# Antibody replacements against the flagellar export protein FliJ

The target was the flagellar export protein FliJ from Paracoccaceae, possibly a single domain of it.

Target sequence (residues unprefixed): MNDPRILRLRQVAELVQARAAAELGANKHADISIQDKVSALRNQKIGTGPDAFQRAGGEQIWRQWRDREIAALNRERALLRVAQERLAEASARATARVQALDRLLEKP

Starting Fv (heavy chain H: and light chain L:, each numbered sequentially): VH: EVQLVQSGAEVKKPGESLRISCKGSGYTFTNYYITWVRQMPGKGLEWMGRIDPDIPLTNYSPSFQGHVTISADKSISTAYLQWSSLKASDTAMYYCARWDIGKPFAAFYWGQGTLVTVSS VL: DIQMTQSPSSLSASVGDRVTITCRASQSNDDLLNWYQQKPGKAPKLLIYAASFLQSGVPSRFSGSGSGTDFTLTISSLQPEDFATYYCQQVDSDRISTFGQGTKVEIK

Predicted complex (target, then binder):
Amino acid sequence: MNDPRILRLRQVAELVQARAAAELGANKHADISIQDKVSALRNQKIGTGPDAFQRAGGEQIWRQWRDREIAALNRERALLRVAQERLAEASARATARVQALDRLLEKP
Amino acid sequence: EVQLVQSGAEVKKPGESLRISCKGSGYTFTNYYITWVRQMPGKGLEWMGRIDPDIPLTNYSPSFQGHVTISADKSISTAYLQWSSLKASDTAMYYCARWDIGKPFAAFYWGQGTLVTVSS
Amino acid sequence: DIQMTQSPSSLSASVGDRVTITCRASQSNDDLLNWYQQKPGKAPKLLIYAASFLQSGVPSRFSGSGSGTDFTLTISSLQPEDFATYYCQQVDSDRISTFGQGTKVEIK
């Protein structure tokens, strides 16, 4: 039996599930993107162009900047990982609610 | 050729919303930070904030935190600066600039500027 | 919050003069300081980055020096095209940047 009230509740629950999944997905994407940027910074070599920066030993100044940037990016990752636990729980809860409403709609 | 092309001048009233744009071309947009800089009439340069458009990740000056929103759409290589409710004190020239990761935080490439006038 | 104090706020000089502009930061920032030139109606132009490194295409009469909290831009022999406003810029360890108030260089 397809109770109109249960169908309407399921529509709302699906929207909540979609939003929770999108927020978790954005969080995971940001974490991976930052991880990739940290790796790229660690592997980056300063070019050999005619720039006075490169000729005057700018590698040390660049490494100091790089290390600070990596530290800042790792702090952002830490914040993302703290939020991820909450977002994963919210996403799991939203999915369970849709599944519960689906079971109600399947009752004879 | 690296270029940053900003949207045209705007004349607005207090309380109105506005979004201005900075389109980058001639380079891989997601490899570089975009910075926004304000210059009020007859005044100096003010650093507003920056965005890494790939993540994305923003950092705001404390003076601008909560007053503007910096965003980007990497599919069209465009960064944005927006206000939900303009004030007369937002009257200024706004520049975008590109930061080169290979040179510590210096901005060589600048947009042409967008003049925003907010008056009753 | 890093505060940047430029001095003087303005100066008058003649073609051929040696011009010195100073920038003081409220906190040390590992010499991550840039100098820009701006002419009326134009975007700023990068002159010096990382305290002392000359940007490609900038005349050698421009030089930067200093470390820690005290930095200097020097124009060894002022030219007619150098009448402009000059700004220092420093990057905070938290990836926030600050400009100095500017120094206007005028013809005497």

Every structure and binding effect described here was predicted by computation, not measured.

## Candidate 1

Threonine in place of H:Asp52, leucine in place of H:Lys103 and arginine in place of L:Phe53 together ranked far lower than the starting design. Originally, H:Asp52 in CDR-H2 formed a salt bridge with Lys37, H:Lys103 in CDR-H3 paired with Asp51, and L:Phe53 in CDR-L2 lay against Phe53, Ala56, Gly58 and Ile61. The candidate could not be positioned reliably on the target. Removing charge pairs and putting a charge on a hydrophobic patch could each have contributed.

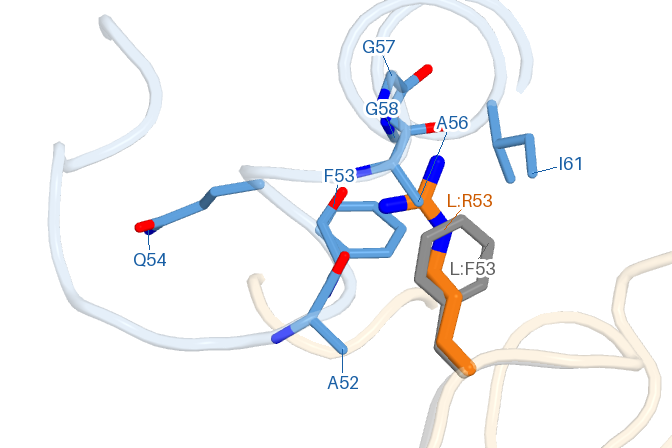
Arginine in place of L:Phe53, overlaid on the earlier pose near Phe53, Ala56 and Ile61, with the old side chain gray, the new one orange and target residues blue. Each close-up shows one of several predicted models, with close polar atoms joined by dashes; the description keeps to bonds found in a majority of the models.

## Candidate 2

Tryptophan in place of L:Ala50 was predicted to be severely damaging. The small CDR-L2 alanine had sat against Ile61, and with tryptophan no trustworthy binding mode emerged. The indole may have been too large for the space. The starting design remained the running best.

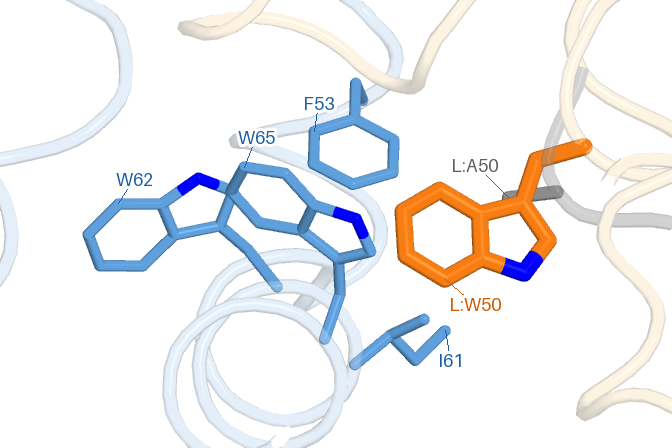
Tryptophan in place of L:Ala50, with Phe53, Ile61, Trp62 and Trp65.

## Candidate 3

Leucine in place of H:Gly102, proline in place of H:Phe105 and histidine in place of L:Asp31 were jointly expected to enhance affinity, and all three were carried forward. In CDR-H3, the glycine had only grazed Gln44, Phe53 and Trp62, whereas leucine packed against helical Ala40 and Leu41 and made a backbone hydrogen bond to Gln44. Proline preserved the contact with Trp65. In CDR-L1, histidine reached Ile61, where aspartate had made no lasting contact.

The added nonpolar packing plausibly outweighed the loss of H:Arg50's salt bridge to Glu69 and L:Phe53's contact with Ile61, although this candidate could not apportion the credit.

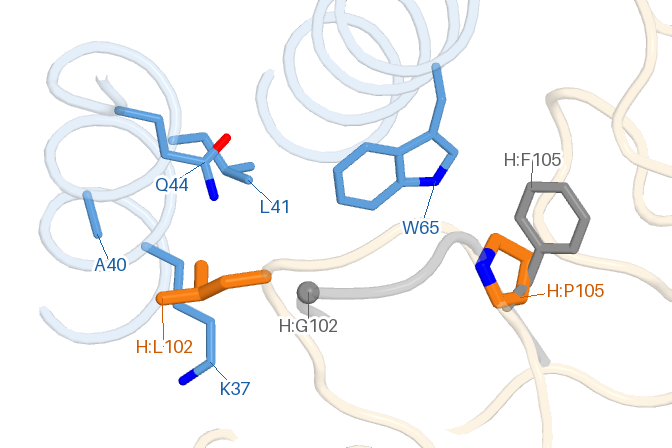
Leucine in place of H:Gly102 and proline in place of H:Phe105 near Ala40, Leu41, Gln44 and Trp65, with the old binder overlaid on the new pose.

## Candidate 4

With aspartate in place of L:Leu32, the design ranked far below the running best. This CDR-L1 leucine had packed against Trp65, and aspartate exchanged that contact for a salt bridge with Arg68. The H:Arg50 bridge to Glu69 returned, but H:Leu102 lost Ala40 and its hydrogen bond to Gln44. The new charge pairs apparently could not repay the lost packing.

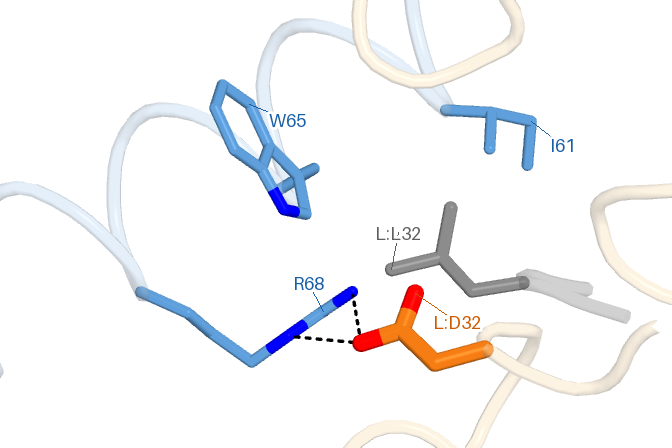
Aspartate in place of L:Leu32, with Ile61, Trp65 and Arg68.

## Candidate 5

Valine in place of H:Ile55 was predicted to be advantageous and became part of the running best. Isoleucine at this CDR-H2 position had touched Ala30, Ile34 and Lys37, while valine touched only Ala30 and Ile34. The contacts alone did not explain the gain, but the shorter branched side chain may have fitted the helix more comfortably.

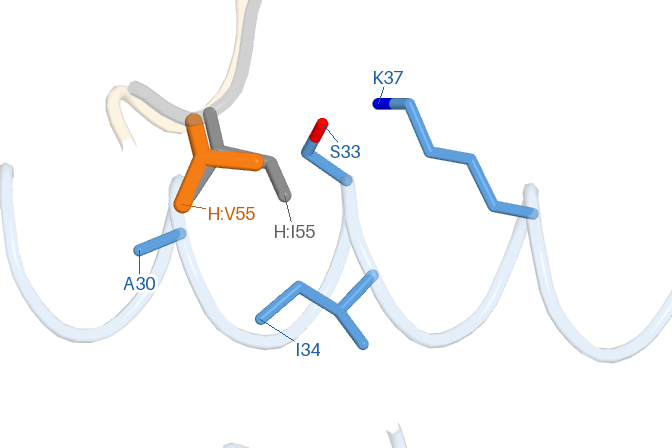
Valine in place of H:Ile55, with Ala30, Ser33, Ile34 and Lys37.

## Candidate 6

Isoleucine in place of H:Lys103, tyrosine in place of L:Leu32 and methionine in place of L:Ala50 were expected to reduce affinity sharply. The lysine had packed against Trp62, which isoleucine merely brushed. Tyrosine kept leucine's contacts with Ile61 and Trp65 and added hydrogen bonding to their backbone, while methionine exchanged alanine's contact with Phe53 for Ile61 and Trp62. H:Leu102 lost its hydrogen bond to Gln44. The larger light-chain residues may have displaced CDR-H3, but no single cause could be separated.

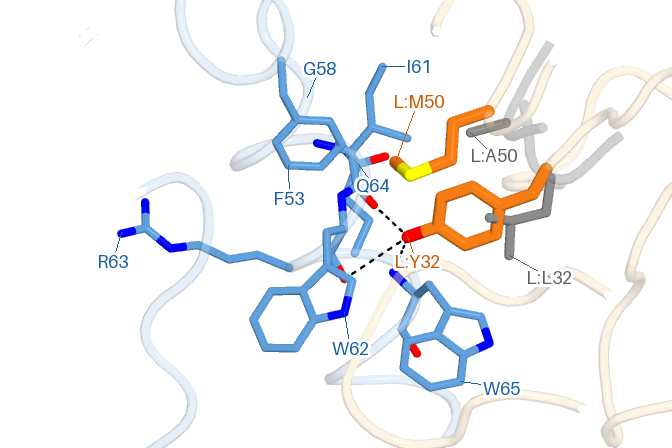
Tyrosine in place of L:Leu32 and methionine in place of L:Ala50, with Phe53, Ile61, Trp62 and Trp65.

## Candidate 7

The combination of threonine in place of H:Asp54, tyrosine in place of H:Leu102 and alanine in place of L:Asp92 ranked lower than the running best. In CDR-H2, H:Asp54 had made a backbone hydrogen bond to His29, a hydrogen bond to Ser33 and a salt bridge to Lys37; threonine only skimmed the latter two. Tyrosine packed against Leu41 and Gln44 but gave up Ala40 and the backbone hydrogen bond. In CDR-L3, alanine lost a marginal contact with Arg68. Either heavy-chain replacement offered a plausible explanation.

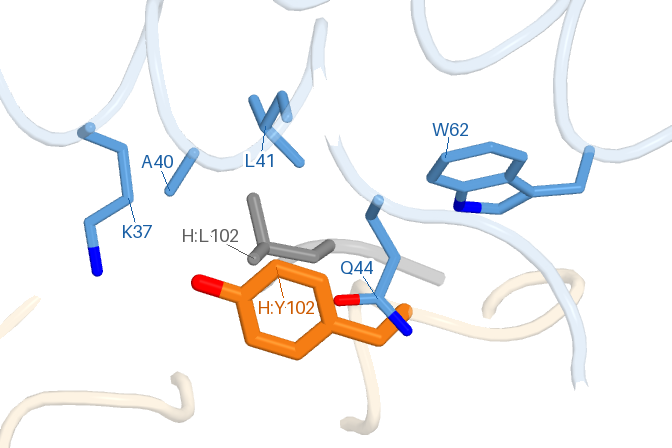
Tyrosine in place of H:Leu102 near Ala40, Leu41 and Gln44, with the old binder overlaid on the new pose.

## Candidate 8

Isoleucine in place of H:Val55, phenylalanine in place of H:Lys103 and proline in place of L:Ser93 were predicted to be strongly damaging as a set. Isoleucine regained Lys37, and phenylalanine left Trp62 for Gly49, Pro50 and Phe53. Proline in CDR-L3, like serine, stayed peripheral near Arg68. The hydrogen bonds from H:Asp54 to Ser33 and from framework H:Lys74 to His29 disappeared. Undoing the valine probably contributed, though the other replacements could have mattered too.

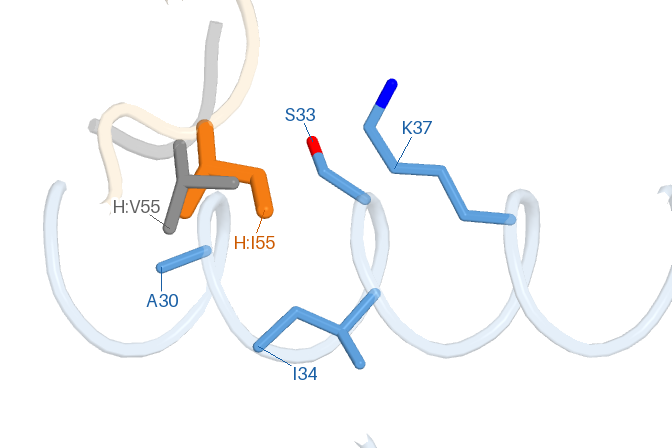
Isoleucine in place of H:Val55, with Ala30, Ser33, Ile34 and Lys37.

## Candidate 9

Methionine in place of H:Pro105 was expected to reduce affinity. Proline had rested against Trp65, which methionine scarcely reached. Along the same loop, H:Ile101 lost Lys37, H:Leu102 lost its hydrogen bond to Gln44, and H:Lys103 lost Trp62. This suggested that the rigid proline helped hold CDR-H3 in a shape that suited its neighbours.

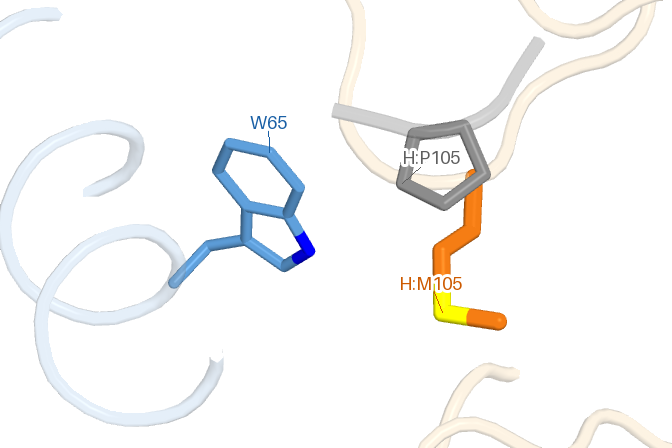
Methionine in place of H:Pro105, with Trp65.

## Candidate 10

Glutamine in place of H:Asp52 ranked far lower than the running best. The aspartate's salt bridge with Lys37 gave way to a glancing contact, and H:Asp54 lost its own bridge to that lysine. The two aspartates seemed to hold Lys37 together, an arrangement that the longer, neutral amide did not sustain.

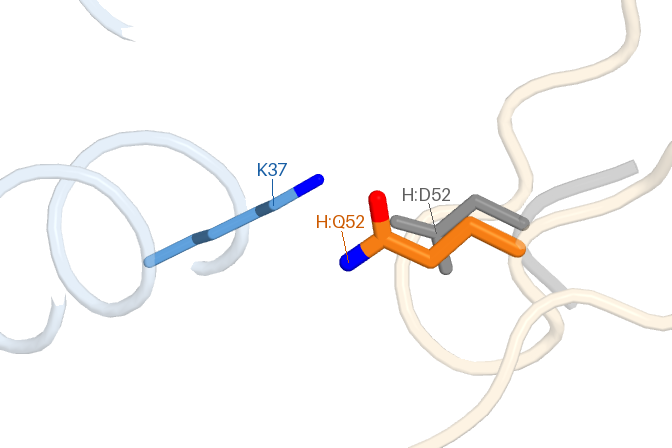
Glutamine in place of H:Asp52, with Lys37.

## Candidate 11

For glutamate in place of L:Leu32, the predicted effect was damaging. Leucine had covered Ile61 and Trp65; glutamate kept Trp65 and formed a salt bridge with Arg68. H:Ile101 shifted from Lys37 toward Trp62 and Trp65, H:Asp54 lost its salt bridge, and H:Leu102 lost Ala40. The setback was milder than with aspartate, perhaps because the extra methylene preserved some packing, but neither acid matched leucine.

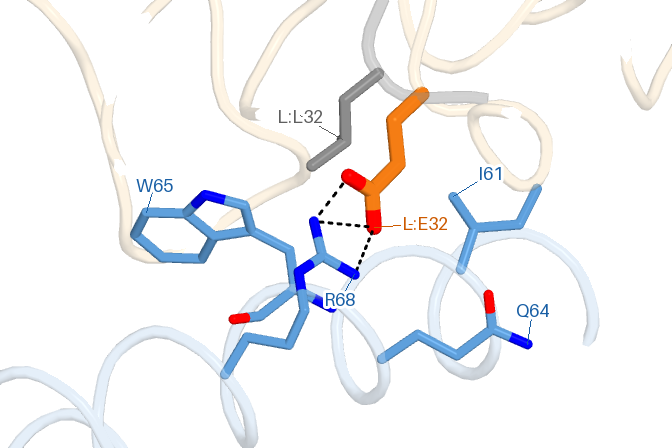
Glutamate in place of L:Leu32, with Ile61, Trp65 and Arg68.

## Candidate 12

Tryptophan in place of L:Phe53 was predicted to be tolerated, with essentially no change in rank, and was not carried forward. Phenylalanine had packed against the target's Phe53, and the indole extended this to Ala56, Gly57 and Gly58. This edge of the site evidently had room for a larger ring, but the wider contact brought no computed benefit.

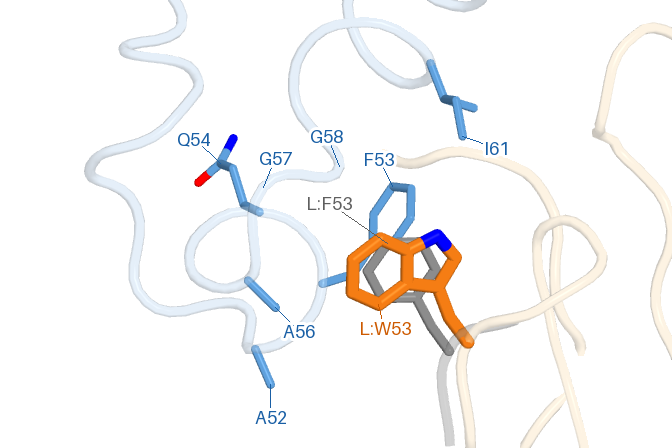
Tryptophan in place of L:Phe53, with Phe53, Ala56, Gly57 and Gly58.

## Candidate 13

A large reduction in affinity was expected from leucine in place of H:Val55. Both residues packed against Ala30 and Ile34, yet with leucine H:Asp54 lost its backbone hydrogen bond to His29 and L:Arg95 in CDR-L3 lost Ala72. Since valine had also outranked isoleucine, the site seemed to prefer a compact side chain, and leucine's branching farther from the backbone may have nudged the Fv out of position.

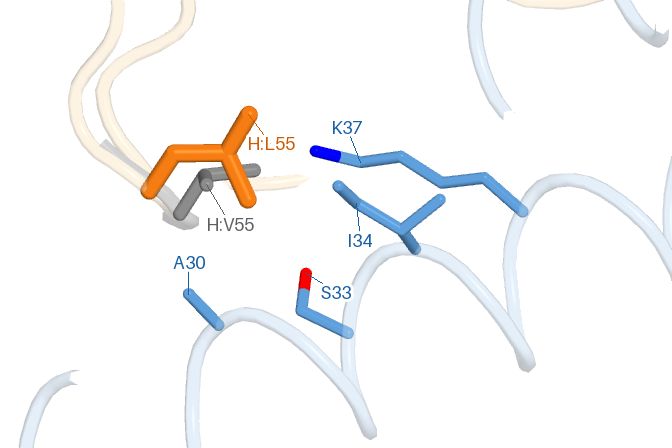
Leucine in place of H:Val55, with Ala30, Ser33, Ile34 and Lys37.

## Candidate 14

Glycine in place of H:Leu102 ranked far lower than the running best. Packing against Ala40 and Leu41 and the hydrogen bond to Gln44 gave way to faint contacts with Gln44, Ile46 and Trp62. H:Asp54 and H:Ile101 both lost Lys37, and H:Lys103 lost Trp62. This reversal isolated one replacement from candidate 3 and showed that the leucine mattered in the running best, probably by both filling space and steadying the loop.

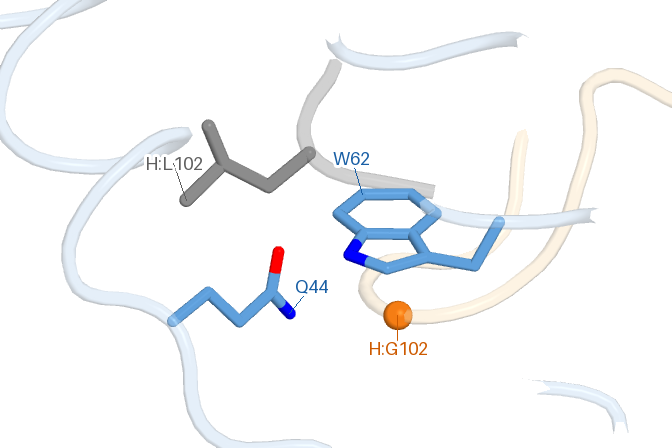
Glycine in place of H:Leu102 near Gln44 and Trp62, with the old binder overlaid on the new pose.

## Candidate 15

Phenylalanine in place of H:Leu102, isoleucine in place of H:Pro104 and tyrosine in place of H:Pro105 were together predicted to be highly damaging. Phenylalanine met Leu41, Gln44 and Trp62 but lacked leucine's Ala40 contact and backbone hydrogen bond. Isoleucine retained Trp62 and Trp65 but lost Phe53. Tyrosine stayed against Trp65 and added a hydrogen bond to Glu69. Removing both prolines may have loosened CDR-H3, though that could not be separated from the change at H:102.

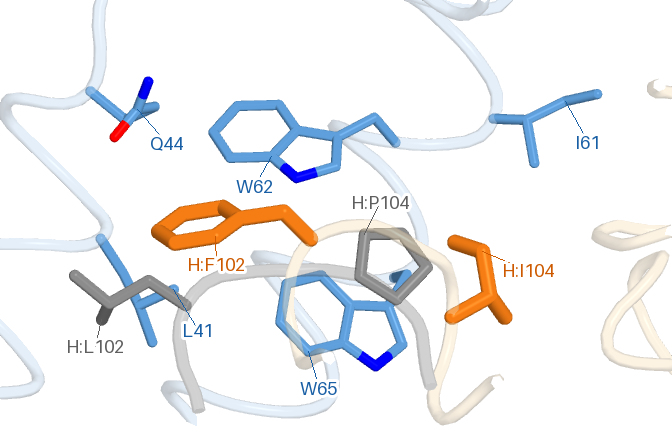
Phenylalanine in place of H:Leu102 and isoleucine in place of H:Pro104 near Leu41, Gln44, Trp62 and Trp65, with the old binder overlaid on the new pose.

## Candidate 16

Phenylalanine in place of H:Val55, tryptophan in place of L:Asn29 and tyrosine in place of L:Phe53 were expected to reduce affinity greatly. Phenylalanine kept Ile34 but traded Ala30 for Ser33 and Lys37. In CDR-L1, asparagine had grazed Arg68, while tryptophan found no stable partner. Tyrosine maintained the contact with Phe53. H:Asp54 lost its bonds to His29 and Lys37, and H:Lys74 also lost His29. Crowding at H:55 would fit the earlier results, but was not isolated here.

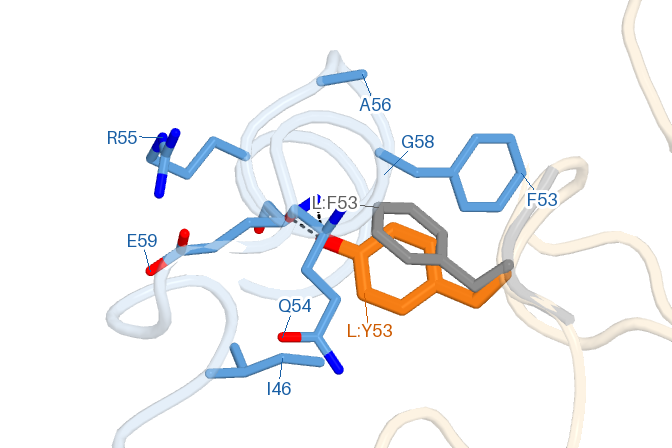
Tyrosine in place of L:Phe53 near Phe53, Ala56 and Gly58, with the old binder overlaid on the new pose.

## The final design and what the target asked for

Candidate 5 was the best overall, differing from the start by H:Val55, H:Leu102, H:Pro105 and L:His31. It ranked far higher than the starting design, and its interface was predicted with moderate confidence.

Final sequence: VH: EVQLVQSGAEVKKPGESLRISCKGSGYTFTNYYITWVRQMPGKGLEWMGRIDPDVPLTNYSPSFQGHVTISADKSISTAYLQWSSLKASDTAMYYCARWDILKPPAAFYWGQGTLVTVSS VL: DIQMTQSPSSLSASVGDRVTITCRASQSNDHLLNWYQQKPGKAPKLLIYAASFLQSGVPSRFSGSGSGTDFTLTISSLQPEDFATYYCQQVDSDRISTFGQGTKVEIK

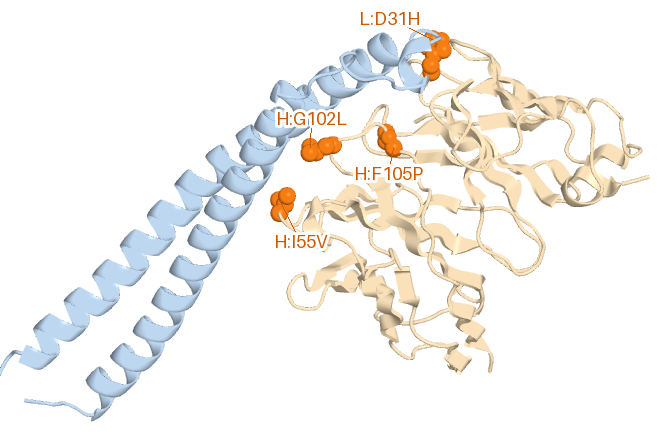
The final complex, with the target pale blue, the binder pale orange and the side chains that differ from the start as orange spheres.

Along the helix from His29 to Leu41, the predictions favored aspartates at H:52 and H:54 around Lys37, a compact valine at H:55 against Ala30 and Ile34, and leucine at H:102 against Ala40 and Leu41. On the hydrophobic surface formed by Phe53, Ile61, Trp62 and Trp65, they favored proline at H:105 and leucine at L:32, with either phenylalanine or tryptophan at L:53. H:Lys103, H:Pro104 and L:His31 also lay on this surface, though none was tested alone. Polar contacts completed the site, with L:Asp30 pairing with Arg68, and H:Tyr33 and L:Arg95 engaging Glu69.

The predictions disfavored side chains larger than valine at H:55, a bulky ring at L:50, glycine at H:102, methionine at H:105 and loss of the aspartate at H:52. They also argued against acids at L:32, where a new salt bridge to Arg68 did not compensate for disturbed hydrophobic packing.